# Editing a minibinder against KdsC

The target is the bacterial enzyme 3-deoxy-D-manno-octulosonate 8-phosphate phosphatase, or KdsC.

Target sequence: MPTDKMADIQLLLLDVDGVLTDGSVIYADTGAEIKTFNVRDGLGLRLLMKAGVQVGIITGRQSRALDMRCRDLGIDLVFQGVKDKLRVFNTILAKTKISAGLTAFMGDDLPDLSVYNAVGLFLTVSDAPFDLLSRAHGITTAGGGHGAVREVCEEILKAKGLWEKTVQGFLT

Starting binder: NKDEIEFTLGNRVFKGPLPKDAHEAFRVVMDEYLKYLDDEGIEDDKEQYKLAEEAFKIYEKVKEKIKQ

Structure prediction before any mutation:
């Protein structure tokens, strides 16, 4: 993980499938689509946002499960059904006034590479395809849906010098 | 009209049901913004940024109407 860039991050943008999830697509006979989210990612994201880092979602799919998850976590910058991730990336930067150099994007597959040349820090998961693993500025040890996002949240907070203080807050 | 919203983004007027909360309002307005860019073939970064700012202002007005 590139510690110097991690310390400067003010905005973390996430893909969903293969990042917040393990990439499984589960269909019920009712037509419902099921997503499995990792609870440790949830706490990591809450702690990151409490520290002043904004979080956003850019995903090509649409799901009610994602809507429910984002409401639970207090993530308001959510773009679903996205055909052009770079366009949405630029929209978010315009709204937040946070530069690309202070932004991290976490992706897991070829469509995410559309953001690679624009974002300051491109991160991927350990189970991503070779074309992402060979290009990414940082790679998690955890796989998508298995704590990869939590790992990034911890690395950002550690790089900012905030992680130990955060842990002490729980020890009371 | 209490159960509906109407807004103008660029040169296009959009009408639809009033979103139930701020989360839905954001999705409705931003979906229309992205659709507008696609339909009009807008690729210029400065033009996209200007329209994005316009869309976020619309979102704030829709949120305010929900409170009424």
């Amino acid at each position: 993980m590139p510690t110097d860039k991690m310390a400067d991050i003010q905005l973390l943008l996430l893909d969903v499938d293969g990042v917040l999830t393990d990439g499984s697509v589960i269909y019920a006979d009712t037509g419902a689509e099921i997503k499995t989210f990792n609870v440790r990612d949830g706490l990591g994201l809450r702690l990151l946002m409490k520290a002043g880092v904004q979080v956003g979602i850019i995903t090509g799919r649409q799901s009610r499960a994602l809507d429910m998850r984002c409401r639970d976590l207090g993530i308001d910058l959510v773009f679903q059904g996205v055909k052009d991730k770079l366009r949405v990336f630029n929209t978010i930067l315009a709204k937040t006034k946070i530069s690309a150099g202070l932004t991290a994007f976490m992706g897991d597959d070829l469509p995410d590479l559309s953001v690679y040349n624009a974002v300051g820090l491109f991160l991927t998961v350990s189970d991503a395809p070779f074309d992402l693993l060979s290009r990414a500025h940082g790679i998690t040890t955890a796989g998508g849906g298995h704590g990869a996002v939590r790992e990034v949240c911890e690395e950002i907070l550690k790089a900012k010098g905030l992680w130990e203080k955060t842990v002490q807050g729980f020890l009371t | 009209n209490k159960d509906e919203i109407e807004f103008t983004l660029g040169n296009r007027v959009f009408k639809g049901p009033l979103p139930k909360d701020a989360h839905e309002a954001f999705r409705v307005v931003m979906d229309e913004y992205l659709k507008y860019l696609d339909d009009e073939g807008i690729e210029d970064d400065k033009e996209q940024y200007k329209l994005a700012e316009e869309a976020f202002k619309i979102y704030e007005k829709v949120k305010e109407k929900i409170k009424q």

All structures and binding outcomes described here are computed predictions, not laboratory measurements.

## Variant 1: Y33V

Y33V trades a large aromatic residue in the binder's first helix for a small branched one, and it underperforms the starting design in silico. Neither version is placed on KdsC with confidence, so there are no reliable contacts to explain the difference. The starting design remains the running best.

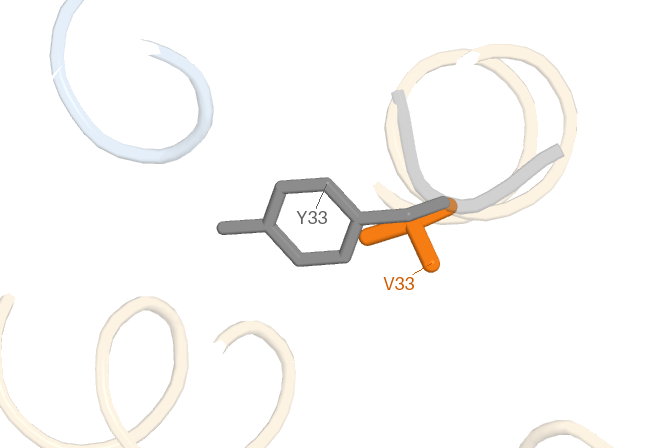
Y33V with the old binder overlaid on the new pose, the old side chain gray and the new one orange; target residues are blue in close-ups, though none is near enough to appear here. The close-ups each come from a single predicted structure, whose polar contacts are dashed; the text counts only contacts that most of the models share.

## Variant 2: R27F

With R27F, also in the first helix, the prediction comes out about level with the running best. A flexible, positively charged side chain becomes a hydrophobic ring, yet the binder still has no well-defined position on the target. The edit is not kept.

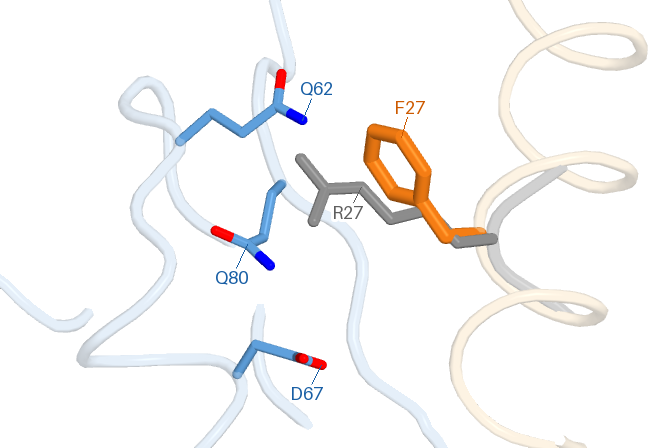
R27F on the binder, with target residues Q62, D67 and Q80.

## Variant 3: F56Y

F56Y adds a hydroxyl to a ring in the binder's second helix and comes out behind in the prediction. Burying a hydroxyl is costly unless it finds a hydrogen bond partner, but the docking is too uncertain to show whether that happens here. F56 stays.

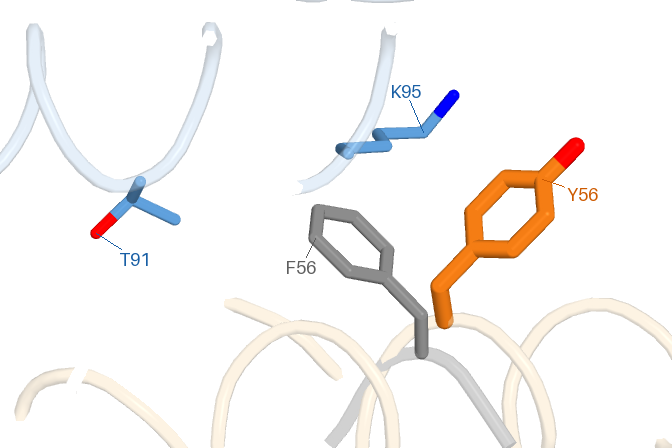
F56Y on the binder, beside target residues T91 and K95.

## Variant 4: L34G

L34G removes a side chain from the binder's first helix, and the variant underperforms in silico. Glycine gives up leucine's hydrophobic bulk and makes the backbone more flexible. Either could unsettle the helix, though there is no dependable model of the complex to check this against.

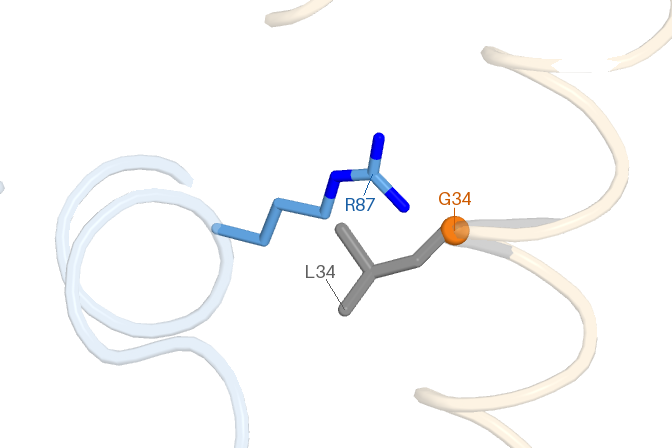
L34G with the old binder overlaid on the new pose, showing target residue R87.

## Variant 5: R27V

Valine replaces the first-helix arginine in R27V, which falls behind the running best in the prediction. The binding geometry remains unresolved. Lost charge alone is an unlikely cause, since phenylalanine also removes it and comes out about level. Valine's smaller size or weaker preference for helices may matter more.

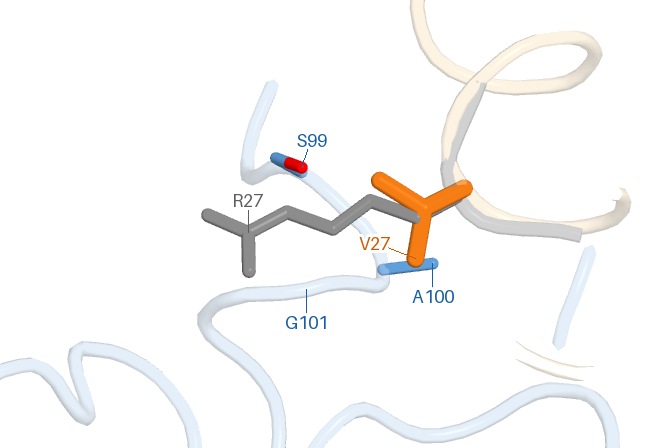
R27V with the old binder overlaid on the new pose, showing target residues S99, A100 and G101.

## Variant 6: F56D

F56D puts a short acidic side chain in the binder's second helix and underperforms the running best in silico. There are no trustworthy contacts to compare. Both tyrosine and aspartate add polarity and both fare worse, which suggests that this position prefers a nonpolar side chain.

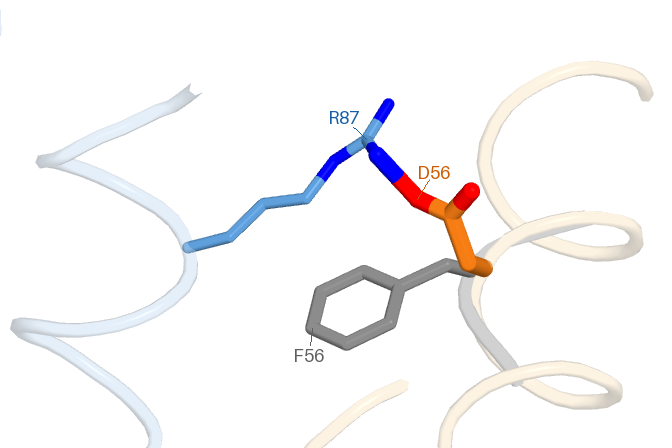
F56D with the old binder overlaid on the new pose, showing target residue R87.

## Variant 7: D38E

D38E lengthens an acidic side chain in the binder's first helix by one carbon, and the prediction puts it behind. The charge is unchanged, so reach or flexibility may be responsible. With neither design settling on a site, the cause stays open.

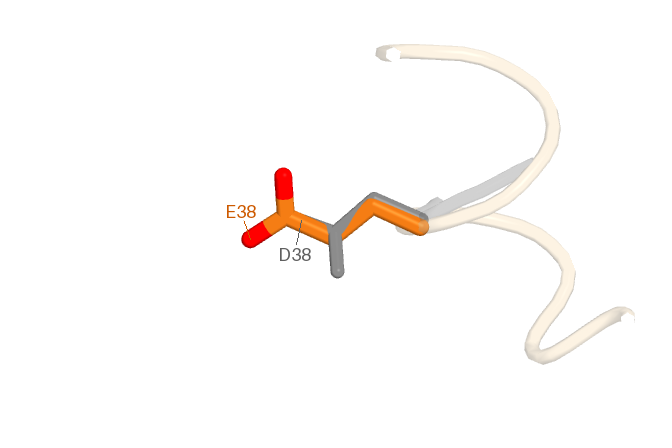
D38E with the old binder overlaid on the new pose and no target residue near enough to draw.

## Variant 8: F26I

F26I, in the binder's first helix, underperforms in silico. Isoleucine is still hydrophobic, but it is smaller than phenylalanine and branched where phenylalanine is flat. Shape may therefore matter at this position, although the uncertain placement offers no contacts to support the idea.

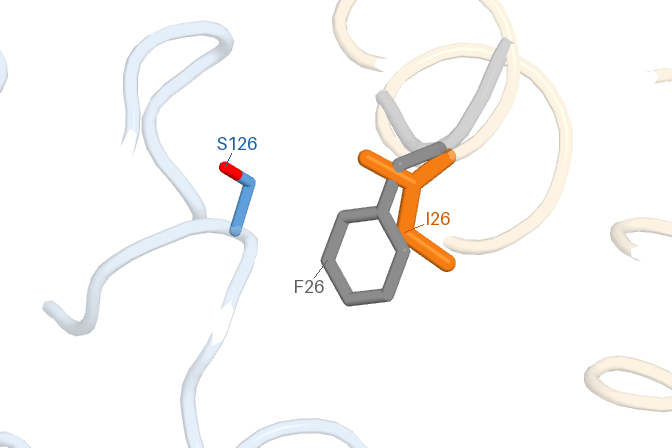
F26I with the old binder overlaid on the new pose, showing target residue S126.

## Variant 9: L34P

L34P brings proline into the binder's first helix and comes out behind the running best in the prediction. Proline lacks the backbone NH that a helix uses for hydrogen bonding and often introduces a kink. A disturbed helix is plausible, but the complex is too poorly defined to confirm it.

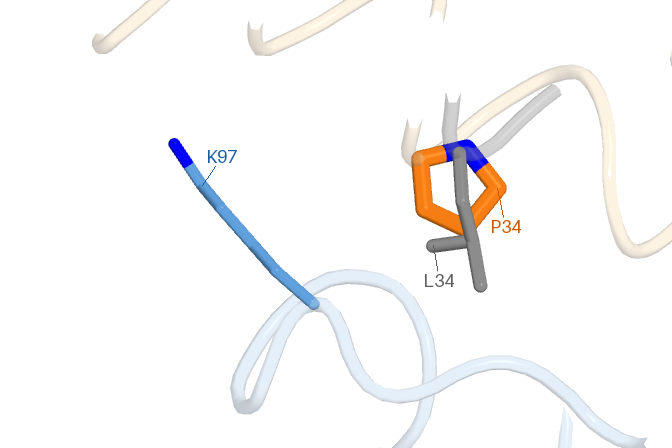
L34P with the old binder overlaid on the new pose, showing target residue K97.

## Variant 10: L34E

L34E places glutamate at the same position, and it too underperforms in silico, again without a convincing binding mode. Glutamate sits comfortably in helices, so helix breaking is unlikely to explain every result here. Glycine, proline and glutamate all give up leucine's large hydrophobic side chain, which may be the common cause. The running best is still the starting design.

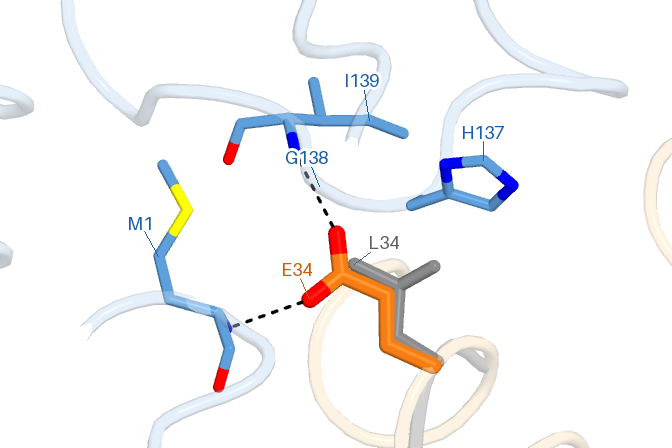
L34E with the old binder overlaid on the new pose, showing target residues M1, H137, G138 and I139.

## Variant 11: D21T

D21T swaps an acidic residue in a binder loop for a neutral, branched one, and the result trails the running best in the prediction. Aspartate can stabilize turns and pair with positive charges. Without a reliable placement on KdsC, it is unclear whether either role is being lost, and D21 stays.

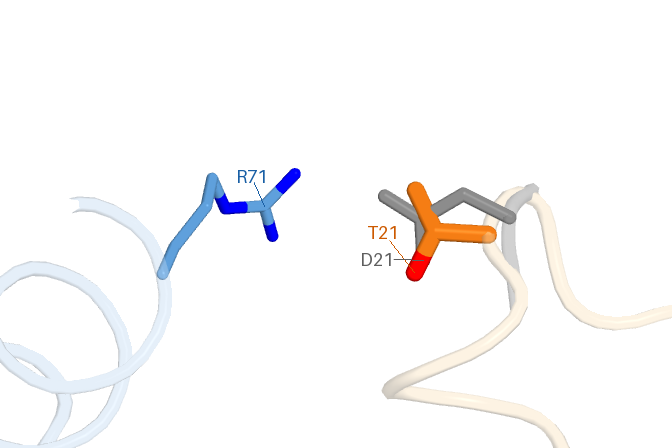
D21T on the binder, with target residue R71.

## Variant 12: Q48Y

Q48Y, in the binder's second helix, outperforms the running best in silico by a wide margin. With glutamine here, the binder has no settled position. With tyrosine it has a defined site: Y48 forms a hydrogen bond to the backbone of target R87 and rests against R87 and N90, both in a target helix.

Tyrosine seems well suited to this surface. Its rigid ring offers a broad face to the long arginine side chain, while its hydroxyl can satisfy a polar group. That combination may anchor the binder in a way that flexible glutamine cannot. Q48Y is carried forward.

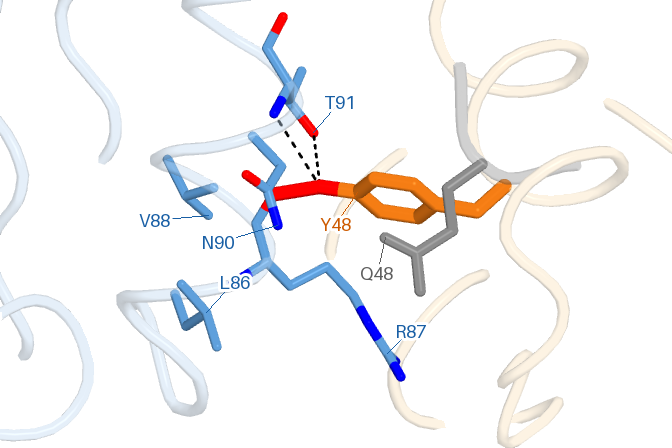
Q48Y on the binder, with target residues L86, R87, V88, N90 and T91.

## Variant 13: L37V

L37V shortens a hydrophobic side chain in the binder's first helix, and the variant comes out far ahead of the running best in the prediction. L37 lies against target R87, whereas V37 makes no consistent contact with KdsC.

The gains appear elsewhere. Binder D45 forms a salt bridge with target R87, binder Y49 settles against that same arginine, and binder H23 gains a hydrogen bond to target D76. Meanwhile, binder Y33 loses its hydrogen bond and packing with target T91. One reading is that the smaller side chain leaves room for R87 to meet better-matched partners. The running best is now Q48Y+L37V.

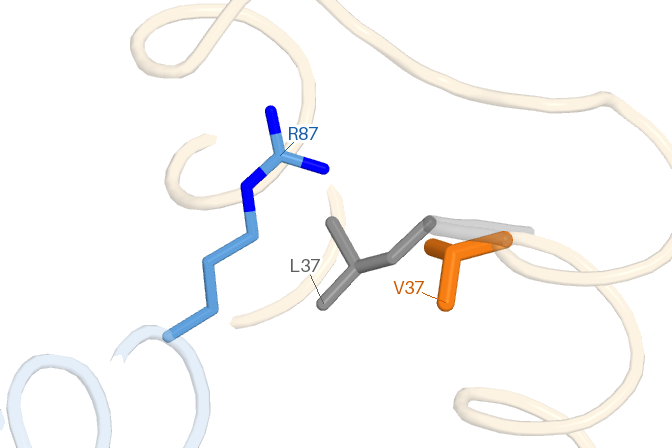
L37V on the binder, with target residue R87.

## Variant 14: D38T

D38T removes a negative charge from the binder's first helix and underperforms in silico. D38 sits against K83 in a target loop, but T38 only grazes it. A new hydrogen bond between binder D31 and target Q62 does not make up the difference.

An acid beside a lysine may be favorable even without a salt bridge. However, glutamate also fares worse here, albeit in the starting design, so aspartate's particular size and shape may count along with its charge. D38 stays.

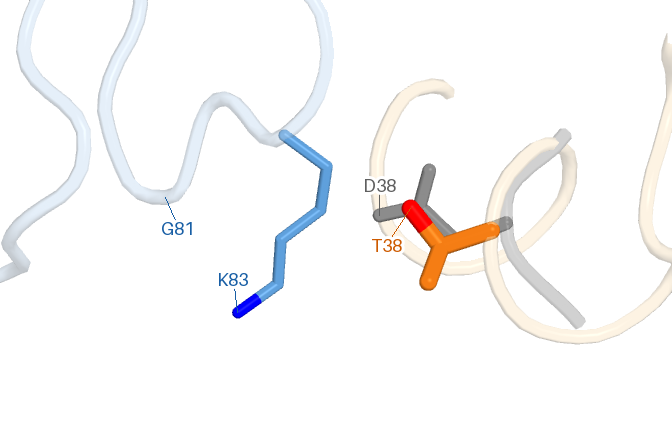
D38T on the binder, with target residues G81 and K83.

## Variant 15: H23Y

H23Y puts a larger ring in the binder's first helix, and the prediction places it ahead of the running best. H23 touches target C70 and R71 and hydrogen bonds to D76 and the backbone of I75. Y23 gives up those hydrogen bonds for one to target D67, keeps the contact with C70 and R71, and extends its packing to D67 and V78.

Nearby, binder E24 gains a salt bridge with target R71, while binder R27 stops packing against target D67. The longer tyrosine probably fits this mixed patch better, covering nonpolar surface while its hydroxyl reaches an acidic residue. The running best becomes Q48Y+L37V+H23Y.

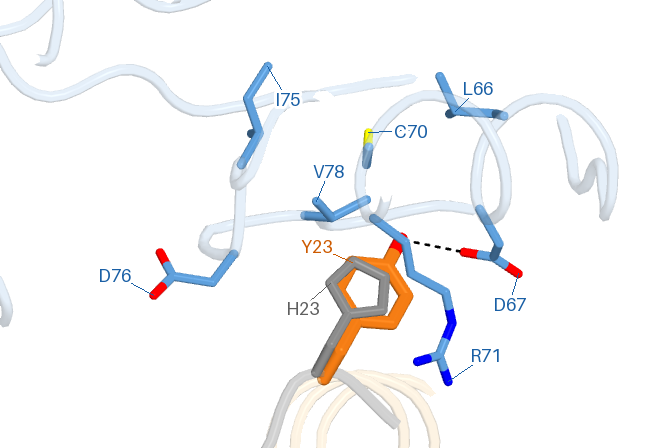
H23Y on the binder, with target residues including D67, C70, R71, I75, D76 and V78.

## Variant 16: F26Y

F26Y adds a hydroxyl to a ring in the binder's first helix and comes out far behind in the prediction. F26 nestles against target L77, V78 and F79, a hydrophobic stretch running from a loop into a strand. With Y26, the binder can no longer be placed confidently at all.

The likely problem is that this patch has neither room nor a polar partner for the hydroxyl. Together with the earlier result for isoleucine, this points to a need for a flat, fully nonpolar ring. The edit is dropped.

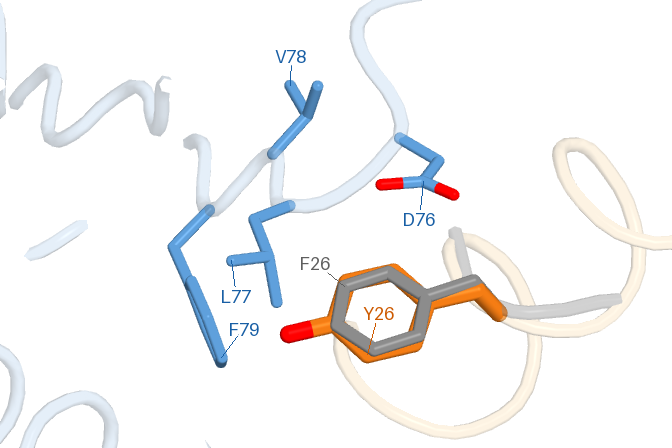
F26Y overlaid on the earlier design's pose, with target residues D76, L77, V78 and F79.

## The overall best design

The best design is Q48Y+L37V+H23Y, which far outperforms the starting design in silico and has a confidently predicted interface.

Final binder: NKDEIEFTLGNRVFKGPLPKDAYEAFRVVMDEYLKYVDDEGIEDDKEYYKLAEEAFKIYEKVKEKIKQ

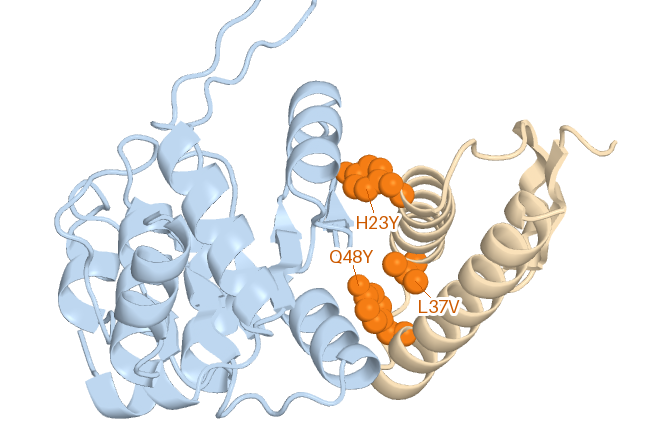
The whole final complex, with the target pale blue, the binder pale orange and the side chains that differ from the start shown as orange spheres.

## What KdsC wants from a binder

The predictions favor a nonpolar center built around target F79. Binder F26, M30 and F56 all contact it, with F26 also covering target L77 and V78, and F56 reaching target T91 and K95. Phenylalanine does better than each alternative tried at binder positions 26 and 56.

On either side of that center, they favor tyrosines accompanied by complementary charges. Target R87 is surrounded by binder Y48 and Y49, a salt bridge from D45, and hydrogen bonds from the backbone of I42 and E43. In the final model, Y48 contributes through packing, and Y49 hydrogen bonds to target N90. The smaller valine at binder position 37 appears to allow this arrangement, while binder D38 rests against target K83.

On the other side, binder Y23 spans target D67, C70, R71 and V78. Binder D21 and E24 form salt bridges with target R71, and binder R27 pairs with target D67 and hydrogen bonds to Q62. Binder K20 leaves a positive charge close to R71, a possible liability that no variant tests.

The predictions argue against adding polarity at binder positions 26 and 56 and against leucine's extra bulk at 37. They also disfavor the replacements tried for binder D21, Y33, L34 and D38, though most of that evidence comes from designs with uncertain docking. Above all, they favor tyrosine where the target offers polar partners and phenylalanine on its hydrophobic patch.